User: The target is a NUMOD4 domain-containing protein from Clostridium.

Target sequence: MLLKIPGYNNYFLSDDGRVFNKDMKELKLRQFKNTSYVRLSKDGIRKTLSVNKLLFDIYNLQETHLPLGDDEIGVRYNYSHYFFTNKLRCYNVKTRRFLKPIIRNDYISYSLCINKRKTVVYPLNYLRSFFKEDNLCV

Starting antibody Fv, numbered sequentially along each chain: VH: EVQLVESGGGLVQPGGSLRLSCAASGFDFEDYDMDWVRQAPGKGLEWVADVDPYDDSKIYNQRFKGRFTLSVDRSKNTLYLQMNSLRAEDTAVYYCARAIVALNFMDYWGQGTLVTVSS VL: DIQMTQSPSSLSASVGDRVTITCKASQDISSKLAWYQQKPGKAPKLLIYSASSLETGVPSRFSGSGSGTDFTLTISSLQPEDFATYYCQQLYKRPYTFGQGTKVEIK

Backbone model:
Amino acid sequence: MLLKIPGYNNYFLSDDGRVFNKDMKELKLRQFKNTSYVRLSKDGIRKTLSVNKLLFDIYNLQETHLPLGDDEIGVRYNYSHYFFTNKLRCYNVKTRRFLKPIIRNDYISYSLCINKRKTVVYPLNYLRSFFKEDNLCV
Amino acid sequence: EVQLVESGGGLVQPGGSLRLSCAASGFDFEDYDMDWVRQAPGKGLEWVADVDPYDDSKIYNQRFKGRFTLSVDRSKNTLYLQMNSLRAEDTAVYYCARAIVALNFMDYWGQGTLVTVSS
Amino acid sequence: DIQMTQSPSSLSASVGDRVTITCKASQDISSKLAWYQQKPGKAPKLLIYSASSLETGVPSRFSGSGSGTDFTLTISSLQPEDFATYYCQQLYKRPYTFGQGTKVEIK
Repeated sequence: MLLKIPGYNNYFLSDDGRVFNKDMKELKLRQFKNTSYVRLSKDGIRKTLSVNKLLFDIYNLQETHLPLGDDEIGVRYNYSHYFFTNKLRCYNVKTRRFLKPIIRNDYISYSLCINKRKTVVYPLNYLRSFFKEDNLCV
Repeated sequence: EVQLVESGGGLVQPGGSLRLSCAASGFDFEDYDMDWVRQAPGKGLEWVADVDPYDDSKIYNQRFKGRFTLSVDRSKNTLYLQMNSLRAEDTAVYYCARAIVALNFMDYWGQGTLVTVSS
Repeated sequence: DIQMTQSPSSLSASVGDRVTITCKASQDISSKLAWYQQKPGKAPKLLIYSASSLETGVPSRFSGSGSGTDFTLTISSLQPEDFATYYCQQLYKRPYTFGQGTKVEIK
């Protein structure tokens, strides 16, 4: 599925985070950490946009019904299709499945695929900015 | 490893021209913005211009309007700064730097090349 | 253009001292600020990006804080290799202006 990027009549975003021009040529994305950026032209002026934010704004990737337990709370990982929970689980909204954790030396991580790149993410490190440590399950 | 090597500096008379080069290696040249930053002797840093080697888009500090021109040779992974109508105040060390797209900070810098504009 | 004003212009300190350098922007720049270290005859080296994010390989004694117009670089315990000139740079809008620099000298 391709949707027009608001304010950029010549550019289109797919639901998997690819960006195309009016001639259906796929544009190169630029990476920094877990964030992808695309450079567009508007009236001859260079514009740089976060693809993660565009996905969120255009496709409304907020999941309103996650299959969580009664005491389980989910937080979206950046502007991705993944949610981490306070029980250190990872839910993929697109596949509608929880990922299998990678457990090493008592640390839990997940291999996420965001914008065609695989990234290993440690949910505890991400979640500490959203929850007090007492509310995180081991 | 990331390497940026500037060259082409030297002594030039006022009104003259000089072309600086920056040879890049150790990274995909088209994944980053490339910048020129200068530093007059004993002075601070001044941003000159940037270019995106992927789409060739360029943005200049308007202070240098019409006198300085960026170009890129993607086949040689080389950034150029053409400087025309040089003035004594253009005397500086000229650095090339690699910048993160969207965030614009410069995570790697070359060693610089000295340009001296004097009679 | 956005002016960046650093304070102090220079300071003298001893190994082990806590050093604080401030940078003020002439307008709100959000958190779009970087800190660089420069030693004589060398290119600048990135320390901090986005006001508070430590660049890879930079010692944890360096930290950055602030947003809006007021920013601070802190060195918690000064080491012999930290005697250098420090620059802030705003990355909010072009031209990407630098502060005038702060020289940190041995006491």

All structures and binding effects here are computed estimates that only experiments could confirm.

Heavy-chain Asp55 in CDR-H2 grazes target Arg39, and light-chain Arg94 in CDR-L3 lies near target Arg46. Estimate whether p.Asp55Trp with p.Arg94Gln improves, impairs or maintains binding.

Model: It likely improves predicted binding, so both swaps carry forward. Trp55 rests against target Arg39 and hydrogen-bonds to its backbone, Gln94 only brushes Arg46, and heavy-chain Ala102 gains contact with target Thr48. Added packing and relief of charge repulsion could each contribute.

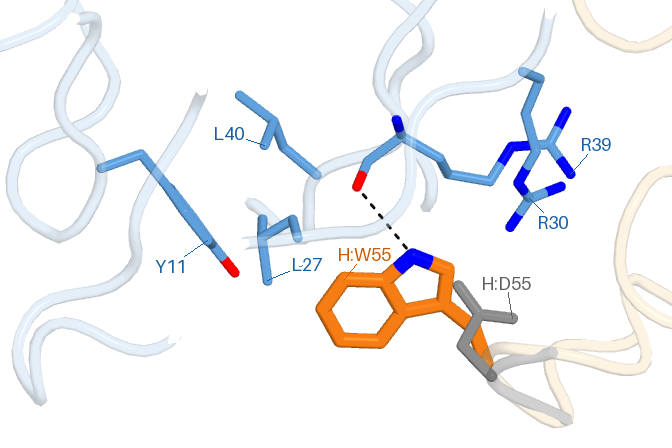
Heavy-chain p.Asp55Trp near target Leu27, Arg30 and Arg39, with the old side chain gray, the new one orange and target residues blue. Dashes in these pictures mark polar contacts in a single prediction; the text goes by what most predictions agree on, which may be fewer bonds.

User: Heavy-chain Glu30 in CDR-H1 skims target Lys28 and Arg30, while Ile59 in CDR-H2 leans on target Arg46. Would p.Glu30Arg with p.Ile59Trp be worth keeping?

Model: No, predicted binding falls far below the best design so far, and no reliable pose emerges. The new arginine may repel the basic target residues, or the tryptophan may be too bulky.

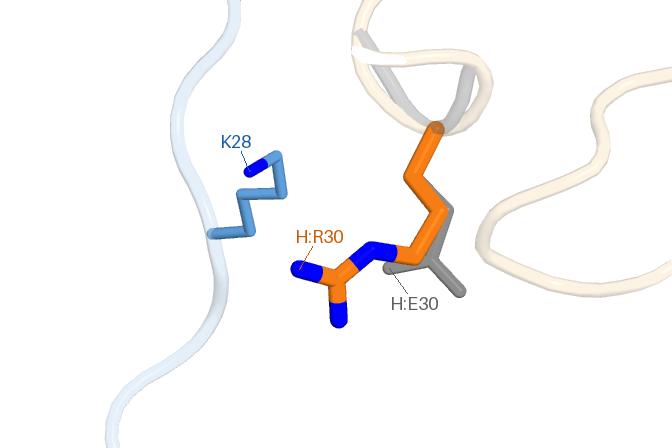
Heavy-chain p.Glu30Arg near target Lys28, overlaid on the earlier design's pose.

User: In CDR-L3, light-chain Leu91 has no consistent target contact and Gln94 brushes target Arg46. Should a mutant with p.Leu91Asn and p.Gln94Arg bind worse than the best design so far?

Model: Yes, it is predicted to bind worse. Asn91 makes no lasting contact either, and Arg94 now approaches target Arg39. Despite gains elsewhere, heavy-chain Asp50 and Ile59 lose target Arg46, and Ala102 loses target Thr48. Charge repulsion is plausible, though Asn91 may also disturb the loop.

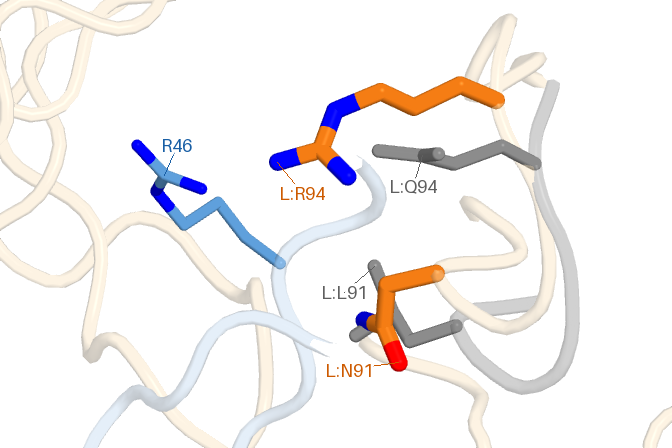
Light-chain p.Leu91Asn and p.Gln94Arg, shown with target Arg46.

User: Heavy-chain Asp31 in CDR-H1 forms a salt bridge with target Lys28, and Trp55 packs and hydrogen-bonds with target Arg39. Would p.Asp31Lys with p.Trp55Phe raise or lower binding?

Model: Lower it sharply, by prediction, leaving no trustworthy pose. Lysine would put a positive charge beside target Lys28, and phenylalanine lacks tryptophan's hydrogen-bond donor. Either could contribute.

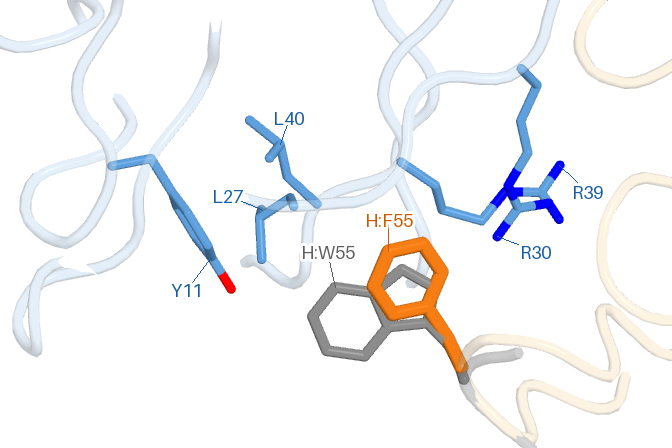
Heavy-chain p.Trp55Phe near target Leu27, Arg30 and Arg39, overlaid on the earlier design's pose.

User: Heavy-chain Ile100 and Phe105 in CDR-H3 both press against target Phe32. With p.Ile100Leu and p.Phe105Tyr, would the complex be more or less stable?

Model: Much less stable in the prediction, with no dependable binding arrangement. Both swaps are conservative, but the hydrophobic cluster around target Phe32 may be too snug for different branching or an added hydroxyl.

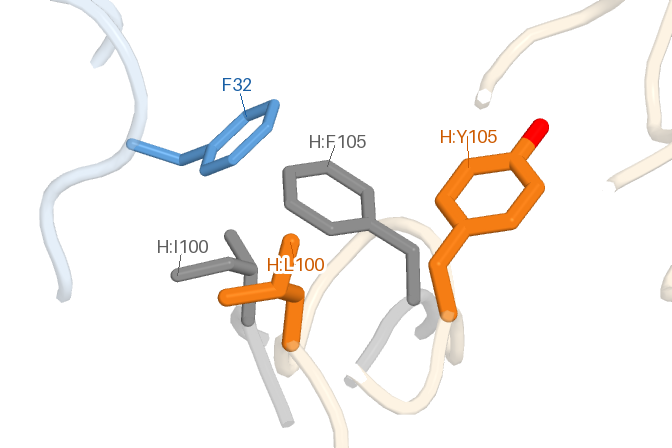
Heavy-chain p.Ile100Leu and p.Phe105Tyr beside target Phe32.

User: Heavy-chain Ile59 leans on target Arg46. Evaluate p.Ile59Trp alone against the best design so far.

Model: It is predicted to underperform. Trp59 still lies against target Arg46, and heavy-chain Val101 gains a backbone hydrogen bond to target Arg39, but Ala102 loses target Thr48. The larger ring may shift the fit unfavorably.

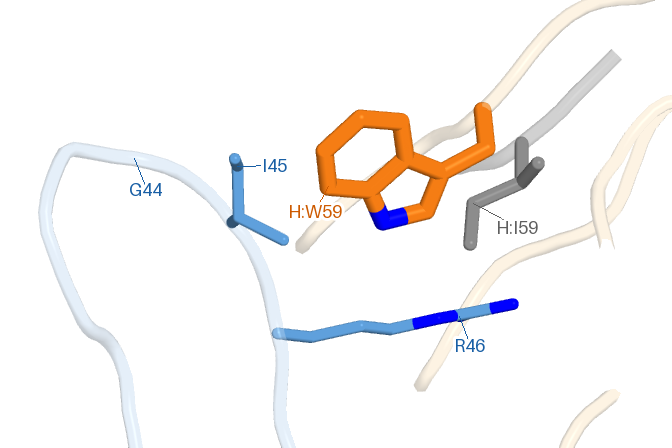
Heavy-chain p.Ile59Trp near target Gly44, Ile45 and Arg46.

User: Heavy-chain Asp52 in CDR-H2 forms salt bridges with target Arg30 and Arg39, while Ile59 contacts target Arg46. Estimate whether p.Asp52Gly with p.Ile59Thr improves, impairs or maintains binding.

Model: It likely impairs modelled binding severely, and the pose becomes uncertain. Losing a carboxylate that serves two arginines is the natural suspect, although the smaller, polar Thr59 could share the blame.

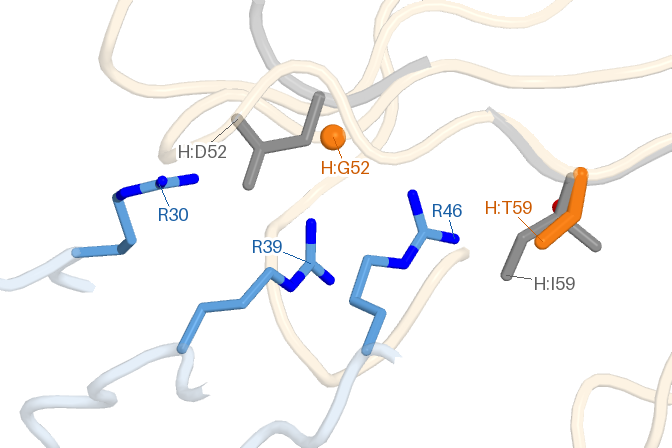
Heavy-chain p.Asp52Gly and p.Ile59Thr with target Arg30, Arg39 and Arg46, overlaid on the earlier design's pose.

User: Heavy-chain Val101 in CDR-H3 nestles against target Arg30 and Arg39. Would p.Val101Glu be worth adopting?

Model: No, predicted binding declines steeply, with no credible pose. An acid beside two arginines sounds attractive, but this spot may need a compact nonpolar group against their side chains, with little room for a longer, charged one.

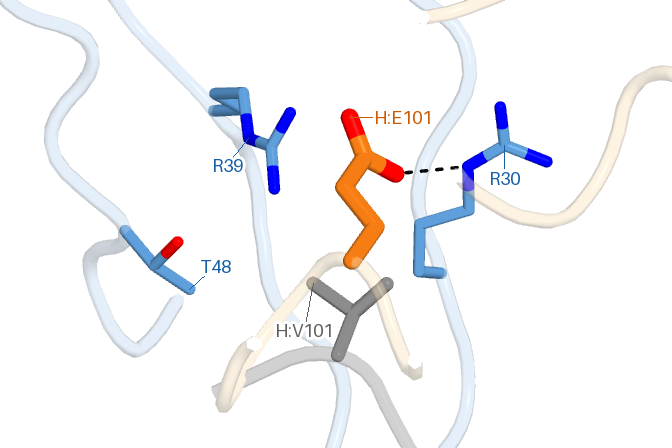
Heavy-chain p.Val101Glu near target Arg30, Arg39 and Thr48.

User: Heavy-chain Ser57 in CDR-H2 makes a backbone hydrogen bond with target Arg46, and Val101 contacts target Arg30 and Arg39. Should p.Ser57Tyr with p.Val101Trp bind worse than the best design so far?

Model: Yes, far worse by prediction, and no convincing pose is found. Tryptophan may overfill position 101, consistent with the glutamate result, but the effect of Tyr57 cannot be separated out.

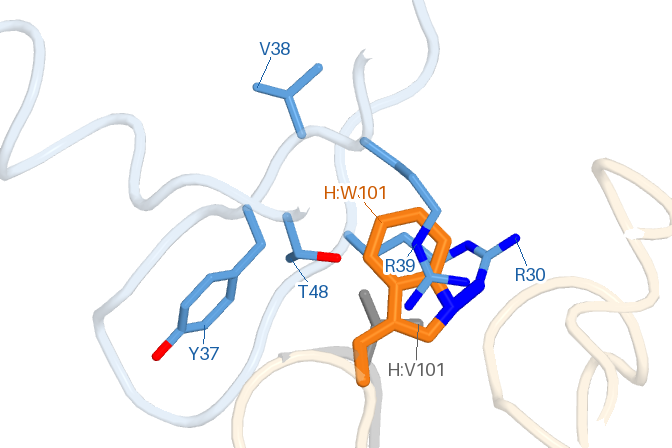
Heavy-chain p.Val101Trp among target Arg30, Tyr37, Arg39 and Thr48.

User: Heavy-chain Asp50 in CDR-H2 forms a salt bridge with target Arg46, and Trp55 packs and hydrogen-bonds with target Arg39. Would p.Asp50Tyr with p.Trp55Tyr raise or lower binding?

Model: Neither; predicted binding is about unchanged, so the best design so far stays. Tyr50 grazes target Arg39, while Tyr55 lies against both Arg39 and Arg46. That packing may offset the losses, which include Asp50's salt bridge and heavy-chain Asp28's with target Lys28.

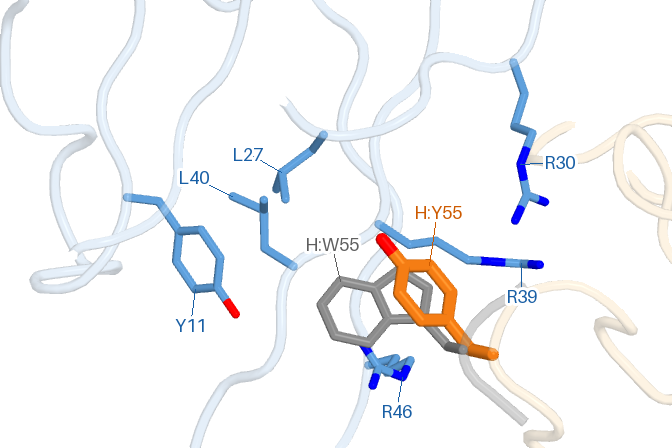
Heavy-chain p.Trp55Tyr near target Arg30, Arg39 and Arg46.

User: Heavy-chain Trp55 rests on target Arg39, and Ile100 on target Phe32. With p.Trp55Asp and p.Ile100Val, would the complex be more or less stable?

Model: Less stable, as modelled. Asp55 only skims target Arg30 and Arg39, Val100 still meets target Phe32, and the contacts with target Thr48 and from heavy-chain Asp28 to target Lys28 disappear. Here Asp55 finds no salt bridge to replace the ring's packing, and valine may fill its space less well.

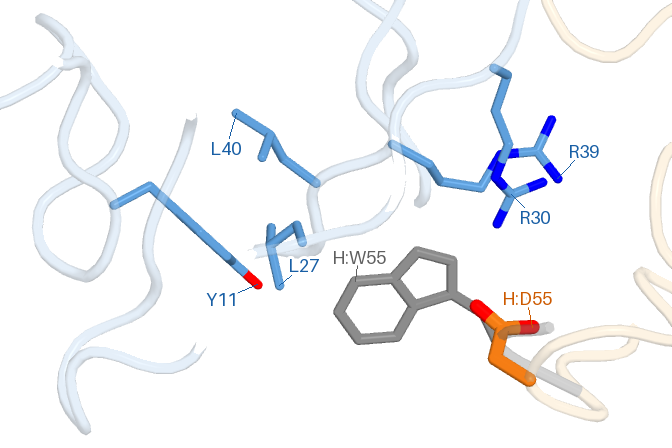
Heavy-chain p.Trp55Asp near target Leu27, Arg30 and Arg39.

User: Heavy-chain Asp31 forms a salt bridge with target Lys28. Evaluate p.Asp31Ser against the best design so far.

Model: It is predicted to outperform that design, and the swap carries forward. Ser31 makes only glancing contact with target Lys28 and Arg30, so the contacts do not explain the gain. The bridge may be redundant in a loop that also carries Asp28 and Glu30.

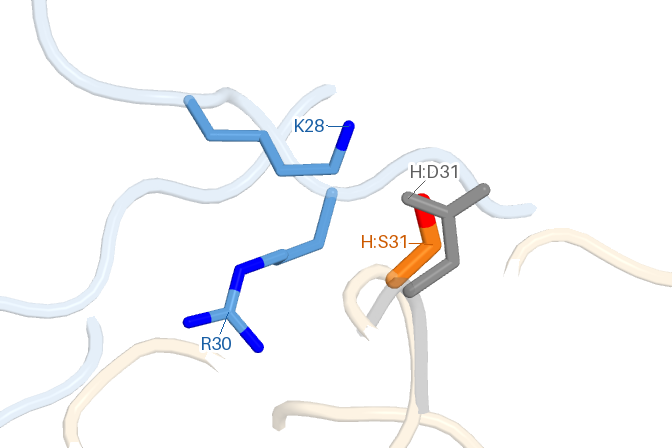
Heavy-chain p.Asp31Ser near target Lys28 and Arg30.

User: Heavy-chain Ala102 in CDR-H3 tucks against target Tyr37 and Thr48. Estimate whether p.Ala102Ser improves, impairs or maintains binding.

Model: It likely impairs predicted binding. Ser102 keeps target Tyr37 but loses Thr48. A hydroxyl may be costly in a spot suited to a plain methyl group.

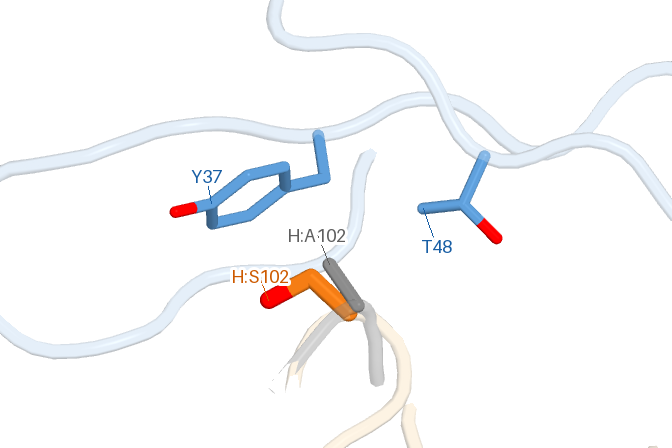
Heavy-chain p.Ala102Ser beside target Tyr37 and Thr48.

User: Heavy-chain Ser57 hydrogen-bonds with target Arg46, and Ile59 leans on the same residue. Would p.Ser57Tyr with p.Ile59Trp be worth keeping?

Model: No, computed binding drops a long way. Tyr57 lies against target Arg39 and Arg46 without the hydrogen bonds, and Trp59 shifts to Arg39. Trp59 is unfavorable even alone, and two new rings beside heavy-chain Trp55 may crowd the loop.

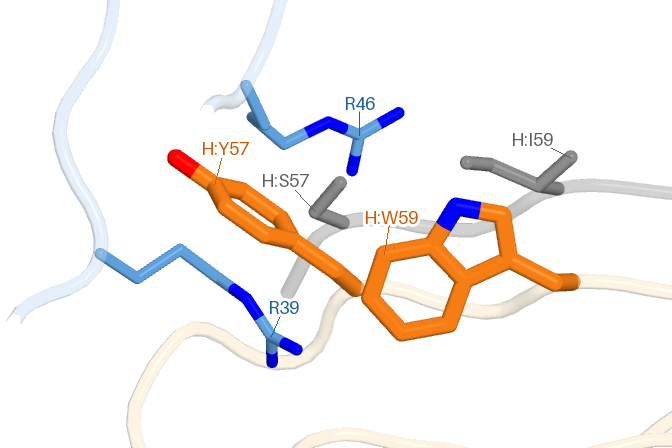
Heavy-chain p.Ser57Tyr and p.Ile59Trp with target Arg39 and Arg46.

User: Heavy-chain Trp55 now contacts target Leu27 and Arg39, hydrogen-bonding to the latter's backbone, while Ser57 hydrogen-bonds with target Arg46. Should p.Trp55Asp with p.Ser57Tyr bind worse than the best design so far?

Model: No, it is predicted to bind better, and both swaps are kept. Tyr57 packs against target Arg46, which forms new salt bridges with heavy-chain Asp55 and Asp52 while leaving Asp50 and Ile59. Heavy-chain Tyr54 loses a hydrogen bond to target Lys28's backbone. The swaps may cooperate, with the smaller Asp55 making room and the ring holding Arg46 near the acids. Each also appears in poorer mutants, so context seems to matter.

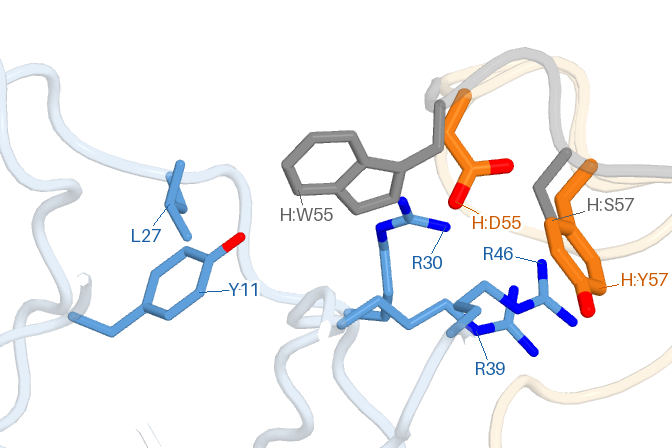
Heavy-chain p.Trp55Asp and p.Ser57Tyr near target Arg30, Arg39 and Arg46.

User: Which design is best overall?

Model: That last mutant, which is predicted to bind far better than the start, with moderate confidence in its interface. It carries heavy-chain p.Asp31Ser and p.Ser57Tyr and light-chain p.Arg94Gln, with heavy-chain position 55 back at its original aspartate.

Final sequence: VH: EVQLVESGGGLVQPGGSLRLSCAASGFDFESYDMDWVRQAPGKGLEWVADVDPYDDYKIYNQRFKGRFTLSVDRSKNTLYLQMNSLRAEDTAVYYCARAIVALNFMDYWGQGTLVTVSS VL: DIQMTQSPSSLSASVGDRVTITCKASQDISSKLAWYQQKPGKAPKLLIYSASSLETGVPSRFSGSGSGTDFTLTISSLQPEDFATYYCQQLYKQPYTFGQGTKVEIK

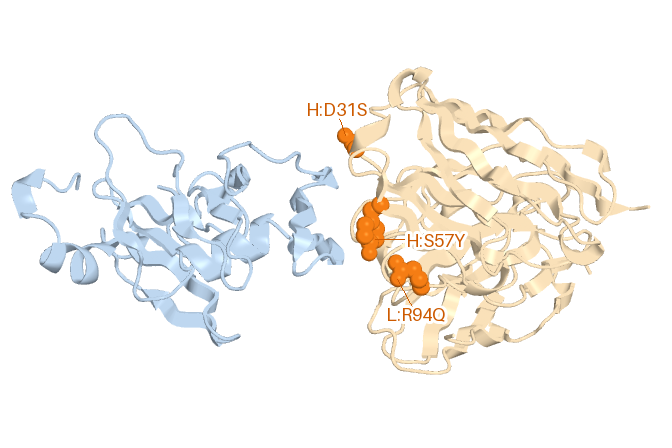
The whole final complex, with the target pale blue, the binder pale orange and side chains that differ from the start as orange spheres.

User: What does this target want from a binder?

Model: The predictions favor acids and aromatic rings facing its basic residues. Heavy-chain Asp52 pairs with target Arg30, Arg39 and Arg46, supported by Asp33 at Arg39, Asp55 at Arg46 and Asp28 at Lys28. Heavy-chain Tyr54 covers target Lys28 and Arg30, and Tyr57 covers Arg46. Not every salt bridge helps, since serine is preferred to aspartate at heavy-chain 31.

They also favor closely fitted hydrophobic side chains. Heavy-chain Ile100, Leu103 and Phe105, with light-chain Tyr49, surround target Phe32, while the compact heavy-chain Val101 and Ala102 meet the target's arginines and Tyr37, respectively.

They disfavor glutamate at heavy-chain 101, serine at 102 and tryptophan at 59. On weaker evidence from paired swaps, they also argue against removing Asp52, enlarging Val101, reshaping the cluster around target Phe32, or placing positive charges at heavy-chain 30 and 31 or light-chain 94.